Scientist: The target is an Hpt domain-containing protein from Enterobacteriaceae.

Target sequence: KPVPREELYRMIAHYLQGKSHNARAMLNEHQLAGDMASVGPEKLRQWVALFKDSALPLLEEIEAARAMNDDVNIKRLAHKLKSGCASLGMTQATEACRELELQPLSDIDIKTIVTQGVTALDAWIAGHPS

Starting binder: MLTEEEIKKIIEKLEKIVDKFDEEPLSKETVRKLIKIALYLMKQTDDPEQFRRAVYVLFALRGELEYLEEQEEEKKKKKGKGN

Structure prediction before any mutation:
Amino acid sequence: KPVPREELYRMIAHYLQGKSHNARAMLNEHQLAGDMASVGPEKLRQWVALFKDSALPLLEEIEAARAMNDDVNIKRLAHKLKSGCASLGMTQATEACRELELQPLSDIDIKTIVTQGVTALDAWIAGHPS
Amino acid sequence: MLTEEEIKKIIEKLEKIVDKFDEEPLSKETVRKLIKIALYLMKQTDDPEQFRRAVYVLFALRGELEYLEEQEEEKKKKKGKGN
Repeated sequence: KPVPREELYRMIAHYLQGKSHNARAMLNEHQLAGDMASVGPEKLRQWVALFKDSALPLLEEIEAARAMNDDVNIKRLAHKLKSGCASLGMTQATEACRELELQPLSDIDIKTIVTQGVTALDAWIAGHPS
Repeated sequence: MLTEEEIKKIIEKLEKIVDKFDEEPLSKETVRKLIKIALYLMKQTDDPEQFRRAVYVLFALRGELEYLEEQEEEKKKKKGKGN
């Protein structure tokens, strides 16, 4: 019956931050930890920079294709973006790309979701220097 | 230790493998091994061009792994998904 103090604090923090327990985590931290151990922080940052360079044009192309209701190109572009997101453990962004690939005319805010994933990724790397 | 020329040759082979996923399907185990190789090459190379190539190979490998895991997960959920 007694609850360890650490567990109690964790339960309280969970309640205060809301109930996104059923939502996917923004990052696959287990995968990222393995990648960090494999390549180190400098190489992981270079990897993220390459992803950003490829992702920004894809996001702009997706927006252009959405404006034209070009579902074939939306699917193709979402597929390419999904691969990069998955590679970096960006689970919510990957899910969003999959949804857009399956439902190309949906109004999912892919740009915001991917951008939030990149921000989380940058923060994660900064907090794990080795 | 691999030389940069050896790294380049291995990356070229990996690129050919990922280009043929539809023609020559690989097991999840093999894809995981190729992922480890790609990560090792990314660690070892000091050549920005080879690093970039290895990252794109890794993109393809992890996309394939997720696809394969997704198919297995859908099979399991199909028994529970029948709502």

Colleague: All the structures and outcomes here are computed predictions, with no lab measurement behind them.

Scientist: Could L39→V together with F51→Y cost the binder some of its predicted grip?

Colleague: Yes, the modelled grip loosens greatly. In the starting design, binder L39 rests on target S38, V39 and W47, and binder F51 on target K43, Q46, W47 and L50. The variant has no reliable placement on the target, so I can't trace its contacts or blame either replacement individually.

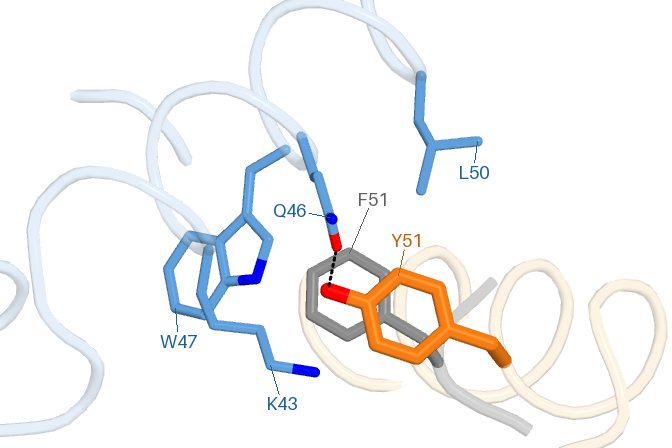
Binder F51→Y beside target K43, Q46, W47 and L50, with the old side chain gray, the new one orange and target residues blue. Dashes in these pictures mark polar contacts in a single prediction; the discussion ignores those that don't recur across predictions.

Scientist: What does L39→V alone do to the expected affinity?

Colleague: Nothing meaningful; predicted affinity holds steady, so the starting design remains the incumbent, our best so far. The shorter valine, in binder helix 2, loses target W47 and only grazes D35, S38 and V39. Leucine's reach seems dispensable, which points to F51→Y, or the combination, as the trouble before.

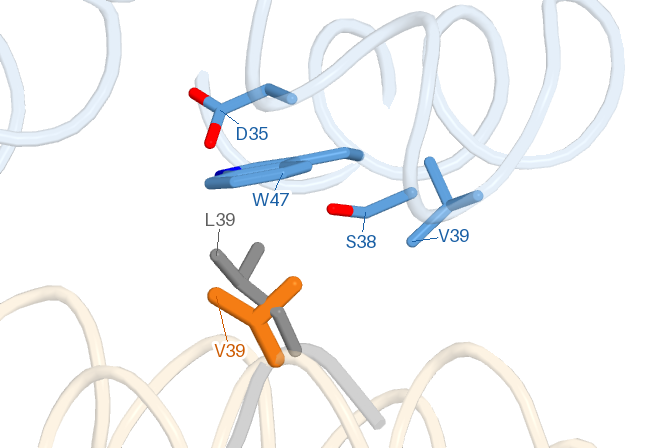
Binder L39→V with target D35, S38, V39 and W47.

Scientist: Is R52→W something I'd regret ordering, binding-wise?

Colleague: Probably; predicted binding gets much worse. Binder R52, in helix 3, lies against target L50. With tryptophan, the prediction finds no convincing arrangement of the complex. A rigid double ring may not fit where a flexible, positive chain does, though no contacts are available to confirm that.

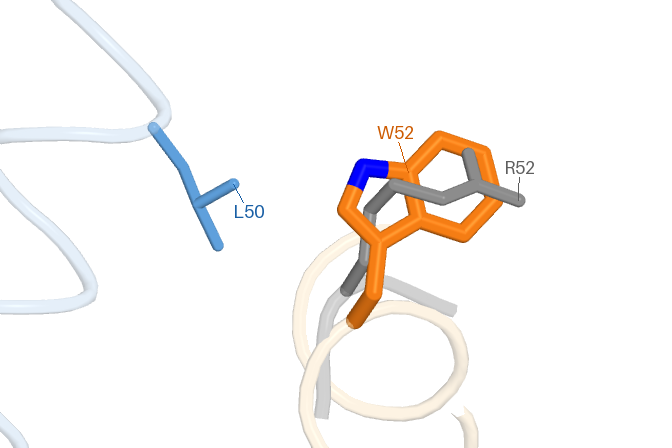
Binder R52→W with target L50.

Scientist: Assuming the R62→I variant were built, would it beat the incumbent?

Colleague: Probably not; it is predicted to fall short. Binder R62, in helix 3, packs against target Q31 and S87, forms a salt bridge with D35 and hydrogen-bonds to the S87 backbone. Isoleucine keeps only the S87 packing, and binder E66 also loses its salt bridge to target R98. I infer that this site wants a long side chain with a polar tip.

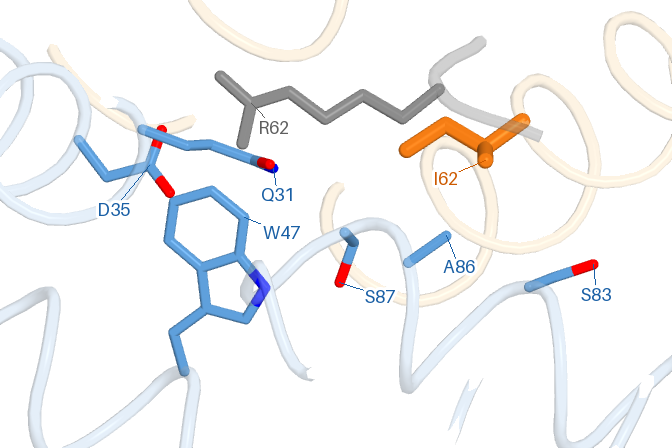
Binder R62→I with target residues including Q31, D35 and S87.

Scientist: Could E66→F boost binding?

Colleague: Yes, a boost is predicted, and this variant becomes the incumbent. The glutamate, in binder helix 3, forms a salt bridge with target R98. Phenylalanine gives that up and settles against target K82, T94, E95 and R98. Even charged residues have nonpolar stems, and covering them may be worth more than an ion pair that competes with water.

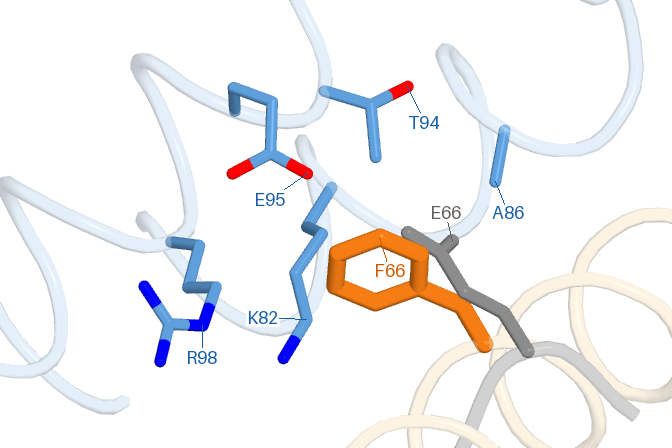
Binder E66→F with target K82, A86, T94, E95 and R98.

Scientist: Could E70→H weaken the modelled hold on the target?

Colleague: No, the predicted hold tightens, so H70 joins F66 in the incumbent. One helical turn beyond F66, binder E70 both touches target R98 and forms a salt bridge with it. Histidine keeps just the packing. Apparently R98 needs no acidic partner here, but the contacts don't explain the gain.

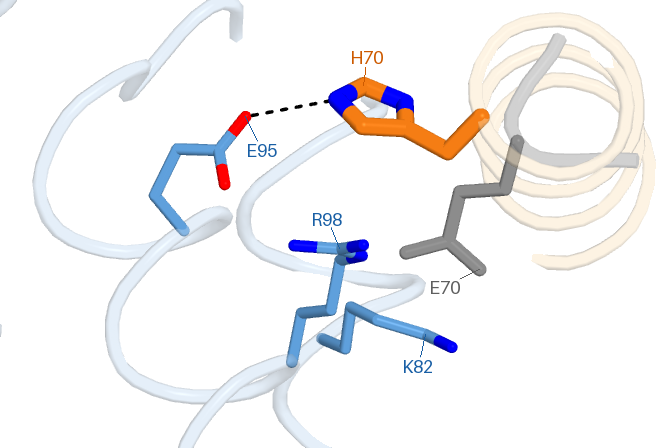
Binder E70→H with target K82, E95 and R98.

Scientist: What do K43→A and K78→T together do to affinity?

Colleague: Predicted affinity barely moves, and neither is kept. Binder K43, in helix 2, touches target V39 and makes a backbone hydrogen bond to the target's own K43. Alanine preserves both, as a backbone bond needs no particular side chain. Binder position 78, late in helix 3, has no lasting target contact as lysine or threonine.

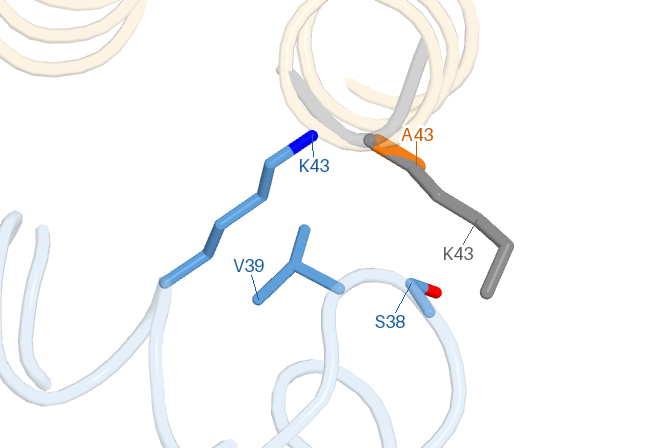
Binder K43→A with target S38, V39 and K43.

Scientist: Would I regret ordering V55→A?

Colleague: Probably; modelled binding is far weaker. Binder V55, in helix 3, sits against target W47 and L50, whereas alanine hardly reaches either. Binder L39 also loses W47, and binder H70 loses target R98. Removing valine's two methyl groups likely leaves a gap over this hydrophobic patch and unsettles the wider fit.

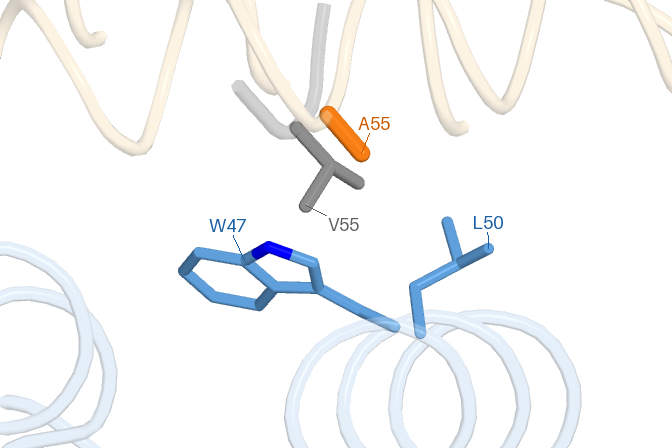
Binder V55→A with target W47 and L50.

Scientist: If a variant with V55→I and R62→Y were built, would it outdo the incumbent?

Colleague: Probably not; they are predicted to be even, so the incumbent stays. Isoleucine keeps valine's contacts with target W47 and L50. Tyrosine retains packing on target Q31, A86 and S87, adds W47, and exchanges the D35 salt bridge for a hydrogen bond, losing the bond to the S87 backbone. Binder F51 meanwhile loses W47 and L50. The result fits a need for nonpolar bulk at 55 and a polar tip at 62, though opposing effects could be cancelling.

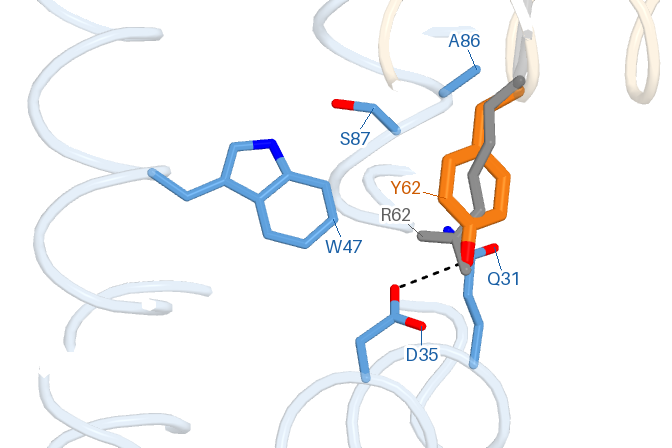
Binder R62→Y with target Q31, D35, W47, A86 and S87.

Scientist: Might R52→K strengthen binding?

Colleague: No, predicted binding stays level, and the incumbent keeps arginine. Lysine lies against target L50 just as arginine does. Both are long, flexible and positive, so some of that shared character, missing from tryptophan, probably suits this binder position.

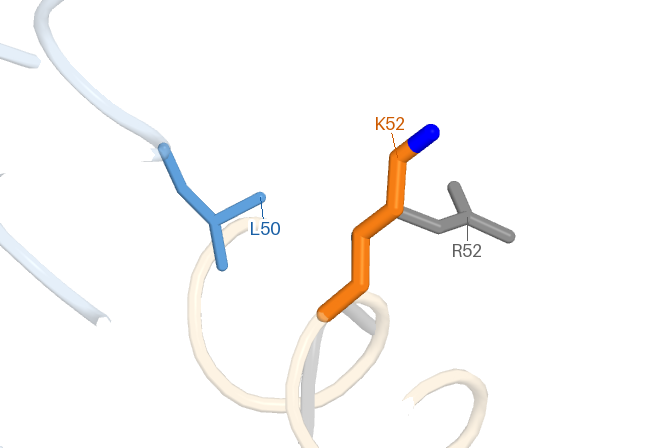
Binder R52→K with target L50.

Scientist: Could F59→A cost some grip?

Colleague: No, the computed grip stays about as before, and the incumbent is unchanged. Binder F59, in helix 3, packs against the target's F51, G84 and S87, while alanine merely brushes target S83 and S87. The ring seems to contribute little overall, despite the surface it covers.

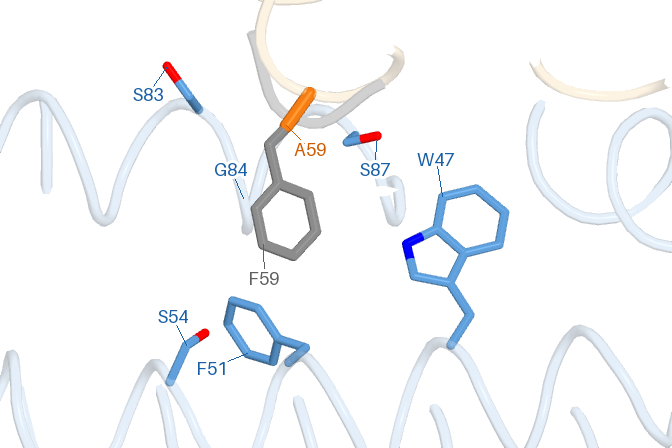
Binder F59→A with target residues including F51, S83, G84 and S87.

Scientist: What does pairing L58→I with F59→A do to affinity?

Colleague: It raises the predicted affinity, and both replacements enter the incumbent. Binder position 58 touches target W47 as either leucine or isoleucine. A59 rests on target S83 in place of the ring's former partners. Binder M42 gains contact with target V39, while binder V55 loses target L50. Since F59→A alone is neutral, L58→I appears to make the difference, at least alongside alanine. Its branching near the backbone may adjust the fit, but the contacts leave the reason open.

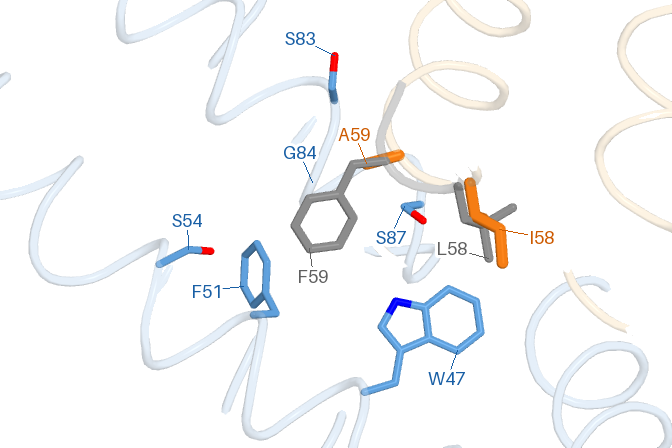
Binder L58→I and F59→A with target residues including W47, F51, S83 and S87.

Scientist: Is G80→V plus G82→N an order I'd regret?

Colleague: Not really; expected binding is unchanged, and neither carries forward. Binder position 80 lies at the end of helix 3, and 82 in the tail beyond. Neither stays in contact with the target before or after, which probably explains the indifference.

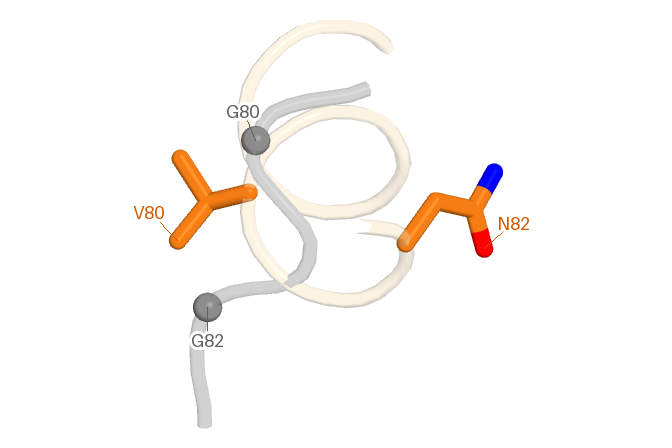
Binder G80→V and G82→N, with no target residue near enough to draw.

Scientist: Supposing F51→S with E74→R were built, would it beat the incumbent?

Colleague: Probably not; it is predicted to fall far short. Serine trades binder F51's packing on target K43, Q46, W47 and L50 for a hydrogen bond to Q46. The backbone bond from binder K43 to target K43 also disappears. Farther along helix 3, binder E74 only skims target R98, and arginine makes no lasting contact. Losing the ring is the likelier cause, but this pair can't separate the two.

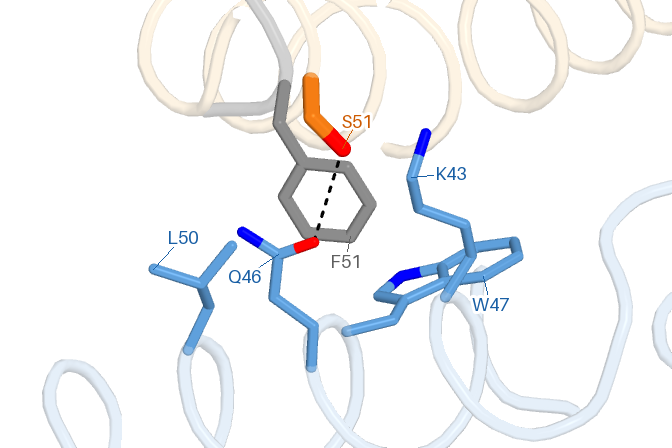
Binder F51→S with target K43, Q46, W47 and L50.

Scientist: Could F51→Y with G63→Q improve binding?

Colleague: No, modelled binding drops sharply, so the incumbent stands. Tyrosine keeps phenylalanine's partners and adds hydrogen bonds to the backbone of target K43 and W47. Binder G63, in helix 3, just grazes target S83, while glutamine hydrogen-bonds to target H79. Yet binder F66 comes away from target K82, T94 and R98. Either replacement might be shifting the helix. Both variants containing Y51 fare badly, which casts suspicion on the added hydroxyl without isolating it.

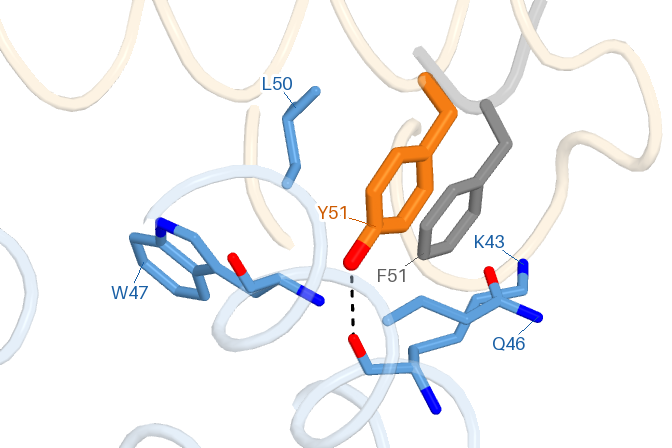
Binder F51→Y with target K43, Q46, W47 and L50.

Scientist: Could F66→V loosen the binder's grip?

Colleague: No, the predicted grip is about the same, and F66 stays. Of the ring's target partners, K82, T94, E95 and R98, valine keeps only T94, while binder H70 gains a hydrogen bond to R98. That bond may compensate. Alternatively, the earlier gain at 66 may owe more to exchanging an acid for a nonpolar residue than to the ring itself.

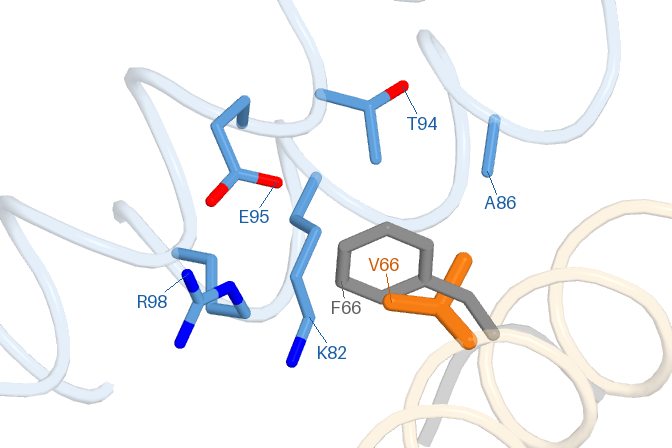
Binder F66→V with target K82, A86, T94, E95 and R98.

Scientist: Which design comes out best overall?

Colleague: The one carrying L58→I, F59→A, E66→F and E70→H. Its interface is confidently modelled, and it is predicted to bind far better than the starting design.

Final binder: MLTEEEIKKIIEKLEKIVDKFDEEPLSKETVRKLIKIALYLMKQTDDPEQFRRAVYVIAALRGELFYLEHQEEEKKKKKGKGN

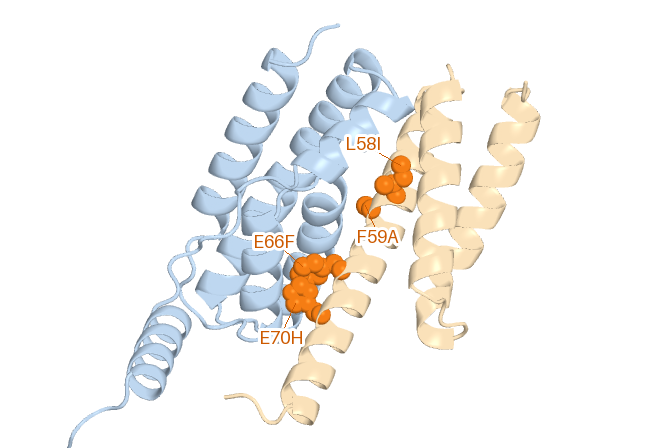
The whole final complex, with the target pale blue, the binder pale orange and side chains that differ from the start as orange spheres.

Scientist: So what does this target want from a binder?

Colleague: Above all, the predictions favor nonpolar cover for target W47 and L50. That means phenylalanine at binder 51 and valine, or possibly isoleucine, at 55, with isoleucine at 58 beside a small alanine at 59. Binder 52 suits a flexible arginine or lysine against L50. In helix 2, binder L39 and M42 add packing on target V39 and W47, and binder positions 42, 43 and 45 hold target K43 through backbone hydrogen bonds.

At binder 62, the predictions favor a long side chain able to bond with target D35, such as arginine or perhaps tyrosine. Near target T94 and R98, they prefer a nonpolar residue at 66 and histidine at 70 over the original glutamates, despite the lost salt bridges.

They argue against tryptophan at binder 52, alanine at 55 and isoleucine at 62. Serine and tyrosine at 51 also look best avoided, although each appears only alongside another replacement.